# Pairing a minibinder with a strand of a dirigent protein

How does a small protein hold on to an exposed β-strand? The backbone offers hydrogen bonds, but water competes for them, and the side chains alongside mix greasy surface with charges of both signs. That was the problem posed by this site on a dirigent protein from the Andropogoneae grasses.

The target: MAGKIEIFTVYQHDRLNETGYVVVTGDEGAPSSDTTRPFGSIYVFRDDLTLHNDSDSPVAGVMEGTSISDELRRAPQPAGGQDLVRHRGYRGSVSVLGGSHNTKPSVYPVVGGTGDFLYTEGYVRSSPVDSDRPRVIYKLEIHLYWPPYTKFAPFP

The starting minibinder, 66 residues long: SDDDDDEYVRQIAENEARRIARETRRAVAEENGLDPDDINVVVTADIQKDPDGNRRTIDFDVKVTR

The predicted pose of the binder on its target:
């Protein structure tokens, strides 16, 4: 058995001061822009993940986490994030780490999983598909690889 | 477009199939003390698409012969 790749497409709905909040403002003297926050800013969020690019679409999961502005020339990098995917019988979470960009595509690694996603590897490709401040919708392509040995790992 | 997305997924499957073939040839040759050139590896990829289009699955099958 040579393993499996699954690619999930979901849409993350982020709205400043509704689904997420800046909890640390950062260095106000540092460079910033419309699409980036000052160095040291911390944003916390809990965004719905839907199956289609509209607000009436069925919810397939949630992405919860933090974004820390730790680079001066791009969007905040996630310190950690968690996707819960309940579509078609999956239960568990996928954890990611890395940067996202509010106006450009970005890729960040999957650093672990729980439940049905235990021992998966992969990456998320994030593309902003609607940037109508204070709302941003990201198309997420979640690429997961289950190596062959995952079927033999004991799990209570 | 759907055609562009299907080609994108096929390219992912093809790239991974080539990687699996290389790794399998190397591993089998090393474990058995064989010349890699004497080992045939065929990797096939079965691509499935959910009806709503939100999930693509690529299942790989590997056959090794000498």

The binder's second strand paired with the target around I5 and I7, its helix lay alongside, and a loop approached target L51 and R88. All structures and outcomes here were computed, not measured, and real binding may differ. Each design was made from, and compared with, the best so far, the incumbent.

## N54D

The predicted effect of N54D on binding was unfavorable. In the binder's loop, asparagine had hydrogen-bonded to the backbone of target T9 and L51 and rested against L51. Aspartate kept only the backbone pairing with T9, and a new salt bridge to target R88 apparently did not compensate.

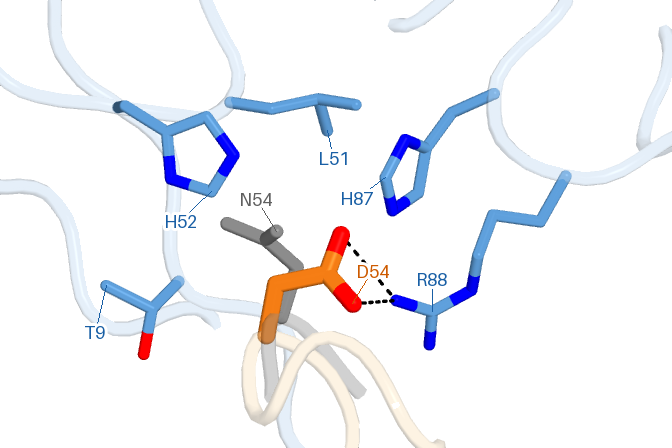
N54D near target T9, L51 and R88, with the old side chain gray, the new one orange and target residues blue. The close-ups each come from a single predicted structure, whose polar contacts are dashed; some don't hold up in repeat predictions, and the text doesn't count them.

## V9K and D59G

With V9K and D59G, predicted binding was far weaker than the incumbent's. Helix residue V9 had only grazed target I7, and strand residue D59 had leaned on target K4. The variant could not be placed reliably. Glycine may have loosened the strand, though the lysine could also have been responsible.

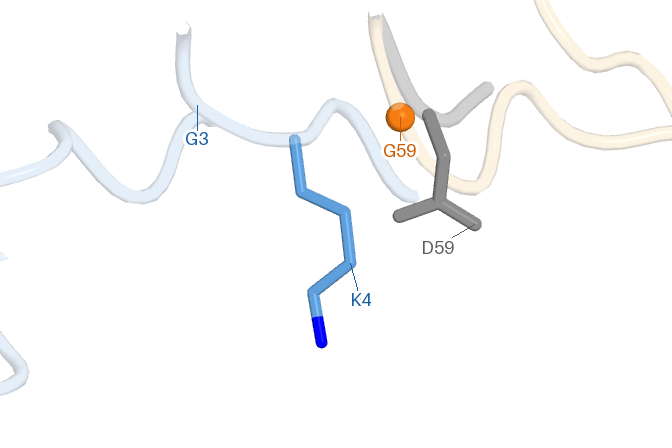
D59G near target G3 and K4, with the variant laid onto the earlier design's pose.

## D5M and R56Y

The D5M/R56Y variant showed better predicted binding and became the incumbent. On the helix, methionine brushed target I7, T9 and E141, where aspartate had made no lasting contact. On the strand, tyrosine kept arginine's backbone bond to I7. Added nonpolar surface may have helped, but neither mutation could be credited alone.

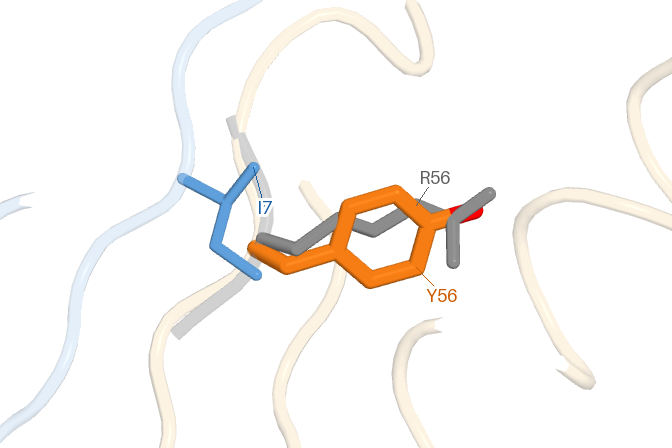
R56Y beside target I7.

## Y56K and F60L

Together, Y56K and F60L had a strongly unfavorable predicted effect. Both strand positions kept their backbone bonds, to target I7 and G3 respectively, and leucine touched I5 as phenylalanine had. Binder D59 left target K4, but the contacts hardly explained so large a loss.

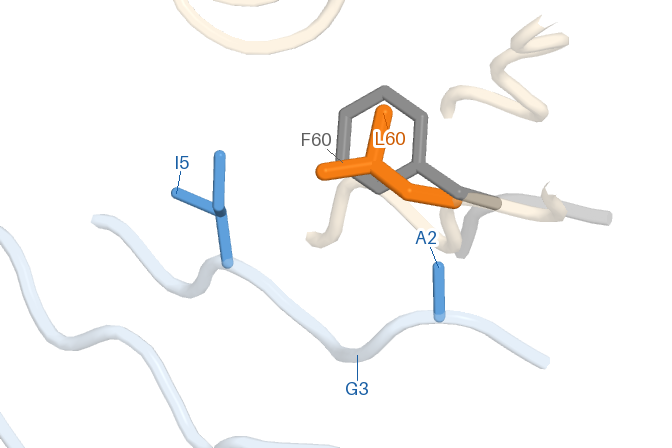
F60L near target A2, G3 and I5.

## D52Q and I58A

For D52Q with I58A, modelled binding was weaker than the incumbent's. Glutamine gave up the loop's salt bridge from position 52 to target R88. Alanine preserved the strand's backbone pairing with target I5 but no longer packed against it. Either loss could have mattered.

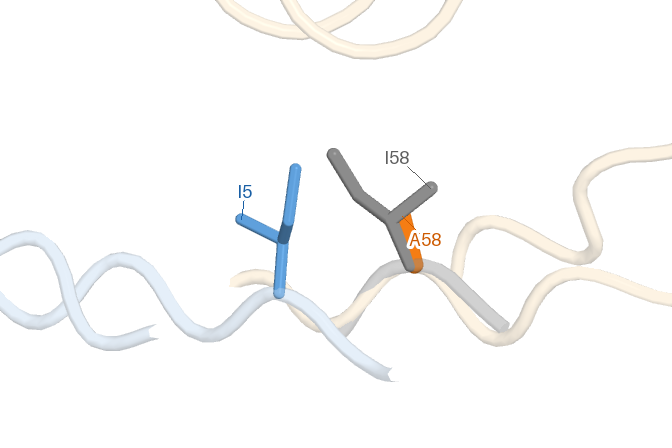
I58A beside target I5.

## N54D with M5 and Y56 in place

On this background, the N54D variant showed poorer predicted binding. The backbone pairing with target T9 again survived, while the other bonds to T9 and L51 vanished, this time with no salt bridge in exchange. Asparagine's amide can donate hydrogen bonds to backbone carbonyls and aspartate's carboxylate cannot, which probably explained both results.

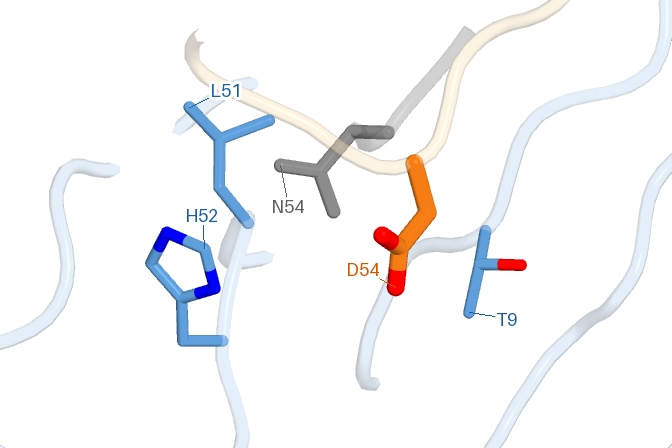
N54D near target T9, L51 and H52.

## I58V and F60L

The computed effect of I58V with F60L was unfavorable. Both smaller side chains still met target I5, the backbone bonds held, and leucine also touched target G3. Trimming two neighbors on one face of the strand may have left I5 less snugly covered.

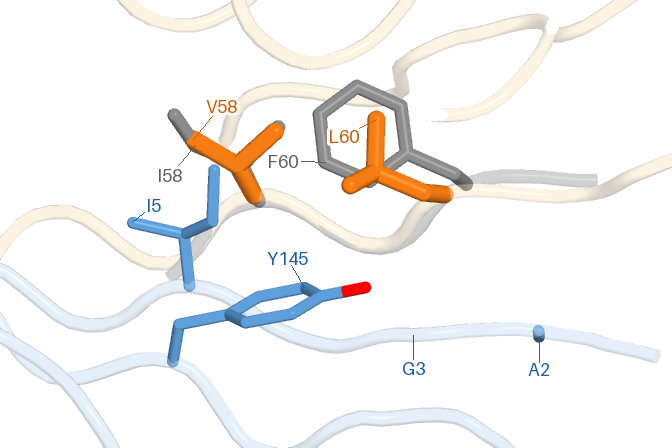
I58V and F60L near target A2, G3, I5 and Y145.

## Y8R

With Y8R, predicted binding was stronger, and this design took over as incumbent. Tyrosine had rested on target H143, whereas arginine reached from the helix to form a salt bridge with target E141. That pairing seemingly outweighed the nearby positive charge of target R125.

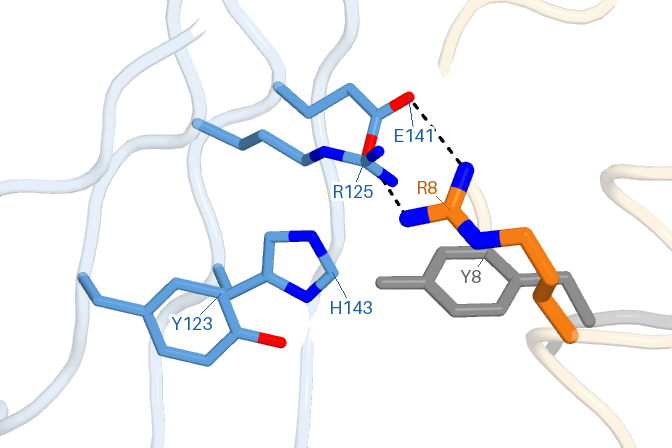
Y8R among target Y123, R125, E141 and H143.

## E16L and Y56R

The E16L/Y56R variant showed poorer modelled binding. On the helix, leucine kept glutamate's contact with target I5 and added Y145, while arginine retained the strand's backbone bond to target I7. These contacts offered no clear reason for the decline.

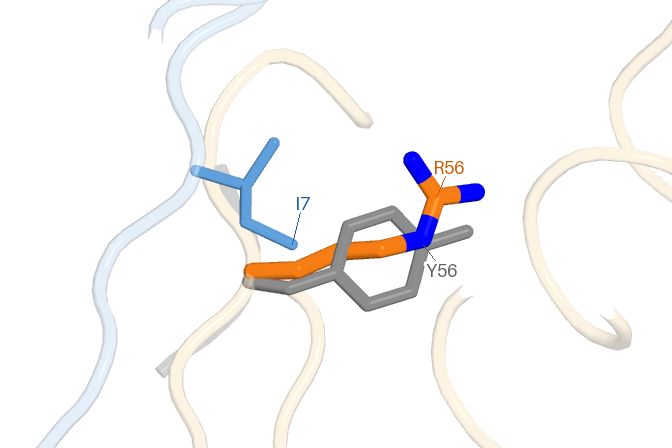
Y56R beside target I7.

## V9E and N54I

The predicted effect of V9E with N54I was severely unfavorable, and no dependable binding arrangement emerged. Isoleucine lacked the amide that had tied the loop to target T9 and L51, and glutamate put a charge where valine had skimmed target I7. Either was a plausible cause.

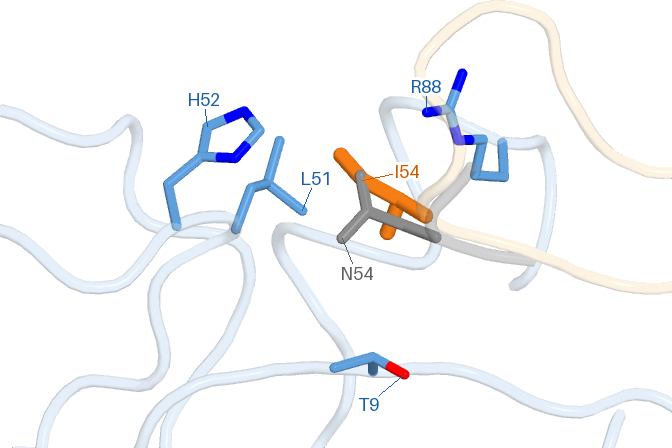
N54I near target T9, L51, H52 and R88.

## I12L and D61V

For I12L with D61V, computed binding fell below the incumbent's. On the helix, leucine grazed target I5, I7 and H143 just as isoleucine had. On the strand, valine lost aspartate's faint touch on target A2. Such small changes left the result unexplained.

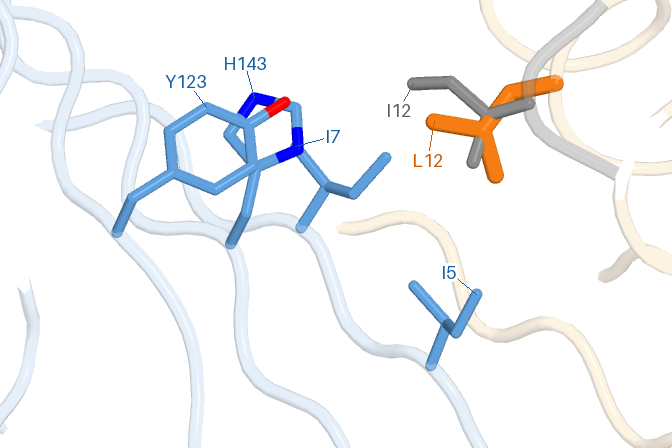
I12L near target I5, I7, Y123 and H143.

## D50Y and Y56F

The D50Y/Y56F variant showed essentially unchanged predicted binding, so the incumbent stayed. Tyrosine abandoned the loop's salt bridge to target R88, binder N54 lost a bond to target T9, and phenylalanine kept the backbone pairing with target I7. Unless the effects cancelled, neither that bridge nor the Y56 hydroxyl was essential.

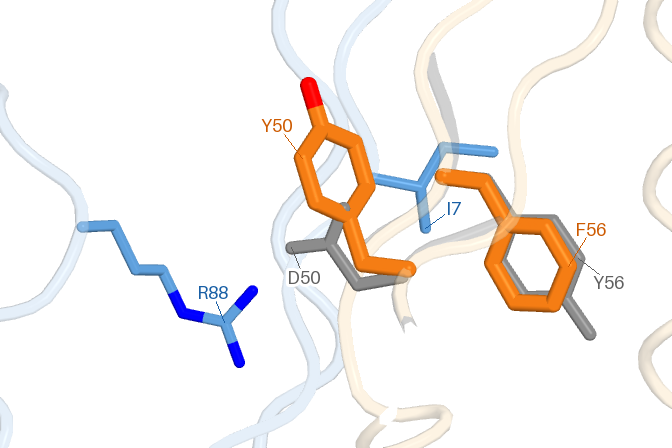
D50Y and Y56F with target I7 and R88.

## A27Y and I58W

Combining A27Y and I58W had a strongly unfavorable computed effect. Helix position 27 made no steady target contact before or after. Tryptophan still paired with and packed against target I5, while binder D59 slipped off target K4. The added bulk may have strained either the interface or the binder's fold.

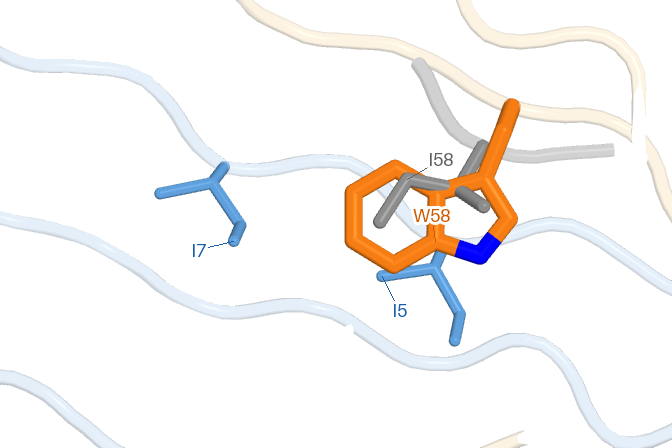
I58W near target I5 and I7.

## E16K and T65S

With E16K and T65S, predicted binding was stronger, and both mutations entered the incumbent. Lysine lay against target I5 and Y145, where glutamate had met only I5. Strand position 65 stayed clear of the target, and binder R55 and D59 let go of target Y90 and K4. Lysine was the likelier contributor, though it was never tested alone. Leucine had reached Y145 too, in a design that fared worse, so that contact guaranteed nothing.

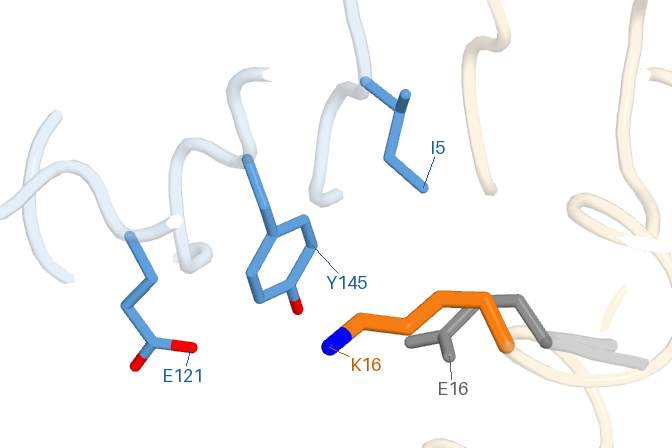
E16K near target I5, E121 and Y145.

## R8H

The R8H variant showed poorer predicted binding. Histidine, shorter and mostly uncharged, lost the salt bridge to target E141 and found no stable replacement. Arginine had now outperformed both tyrosine and histidine, suggesting that this helix position benefited from reach and positive charge.

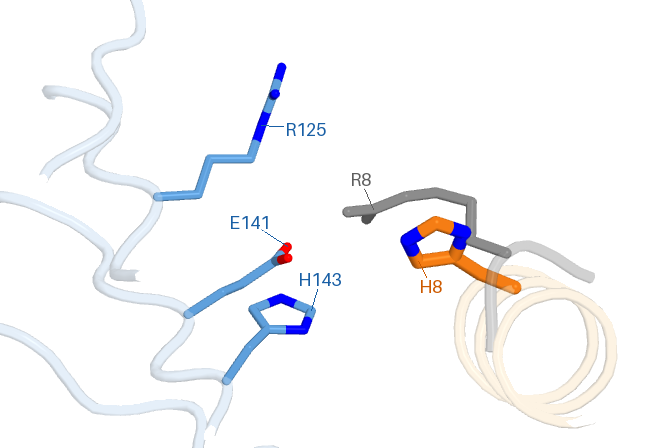
R8H near target R125, E141 and H143.

## F60L

Alone, F60L had no appreciable predicted effect, and it was not kept. Leucine reproduced phenylalanine's backbone bond to target G3 and its packing on G3 and I5. An aromatic ring therefore seemed optional. The earlier losses involving F60L may have come from its partner mutations, or from the combinations and their different background.

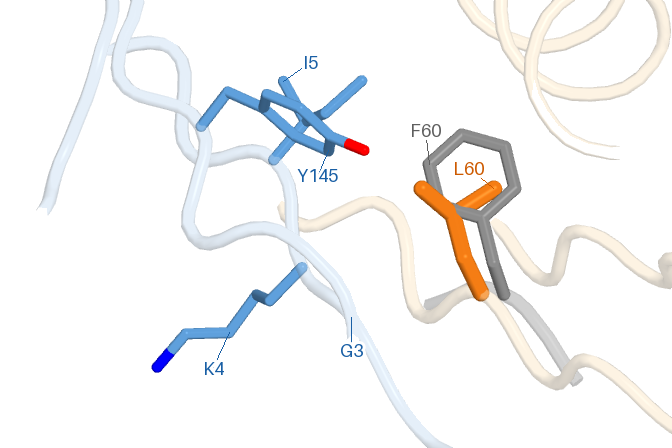
F60L near target G3, K4, I5 and Y145.

## R55K and T57L

For R55K with T57L, modelled binding was weaker than the incumbent's. Lysine preserved arginine's salt bridge to target E6 and its contact with target F8, and leucine met target K4 and E6 as threonine had. The contacts revealed little, although β-branched threonine generally suits a strand better.

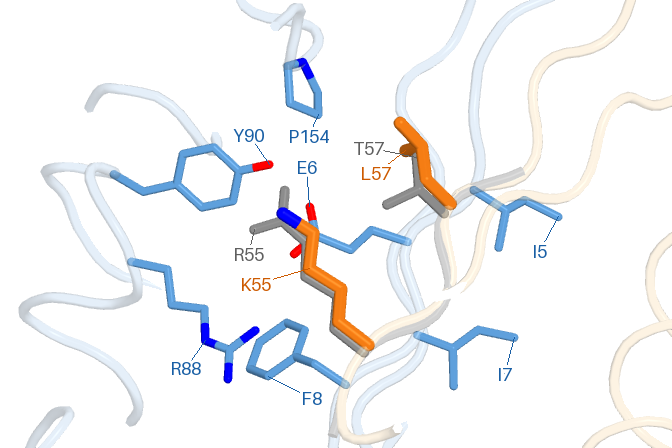
R55K and T57L near target E6, F8, R88 and Y90.

## R55S and Y56R

The R55S/Y56R variant showed about the same predicted binding and did not displace the incumbent. Serine lost the salt bridge to target E6 but still touched F8, and it hydrogen-bonded to target R88 where arginine had brought a like charge. Position 56 kept its bond to target I7, and binder V62 gained backbone pairing with target M1. Gains and losses may have balanced.

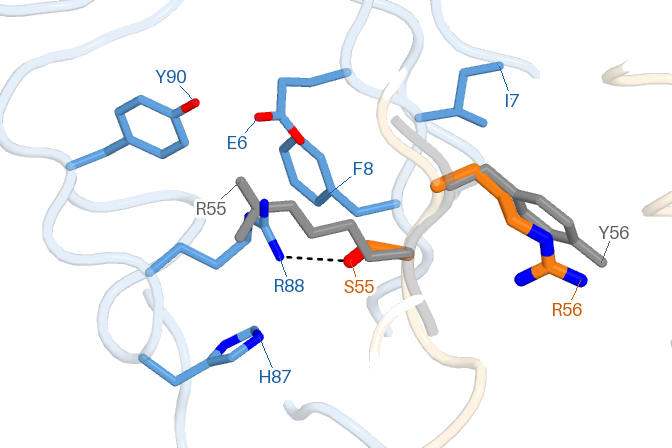
R55S and Y56R near target E6, I7, F8 and R88.

## K16F and F60V

The predicted effect of K16F with F60V was sharply unfavorable. On the helix, phenylalanine contacted target I5 and Y145 as lysine had. Valine, however, lost the backbone bond to target G3 and the packing on G3 and I5, touching A2 instead. That end of the strand may have come loose, though K16F could have shared the blame.

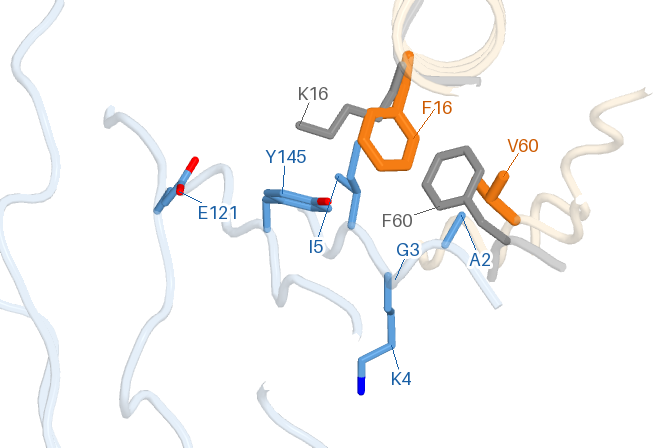
K16F and F60V near target A2, G3, I5 and Y145.

## What the target asks of a binder

The best design overall carried D5M, Y8R, E16K, R56Y and T65S. It had a confidently modelled interface and far better predicted binding than the start.

Its sequence: SDDDMDERVRQIAENKARRIARETRRAVAEENGLDPDDINVVVTADIQKDPDGNRYTIDFDVKVSR

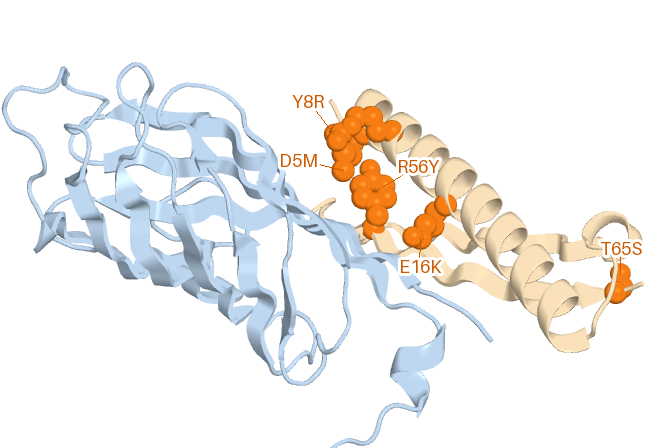
The final complex, with the target pale blue, the binder pale orange and side chains differing from the start as orange spheres.

The predictions favor a continuous backbone pairing, from binder positions 54, 56, 58 and 60 to target T9, I7, I5 and G3. Over target I5, they favor isoleucine at 58 and phenylalanine or leucine at 60. Designs with smaller or much larger residues at 58, or valine at 60, fared worse, though always with a second mutation.

The clearest preferences, isolated by single mutations, are a hydrogen-bond-donating asparagine at 54 and an arginine at 8 that reaches target E141. With less certainty, the predictions favor methionine at 5, lysine at 16 against target I5 and Y145, and threonine at 57. Positions 50, 55 and 56 appear more forgiving, although lysine at either 55 or 56 occurred in losing designs.

They argue against aspartate at 54 and histidine at 8, and more tentatively against glycine within the pairing strand or a charge at position 9, beside target I7.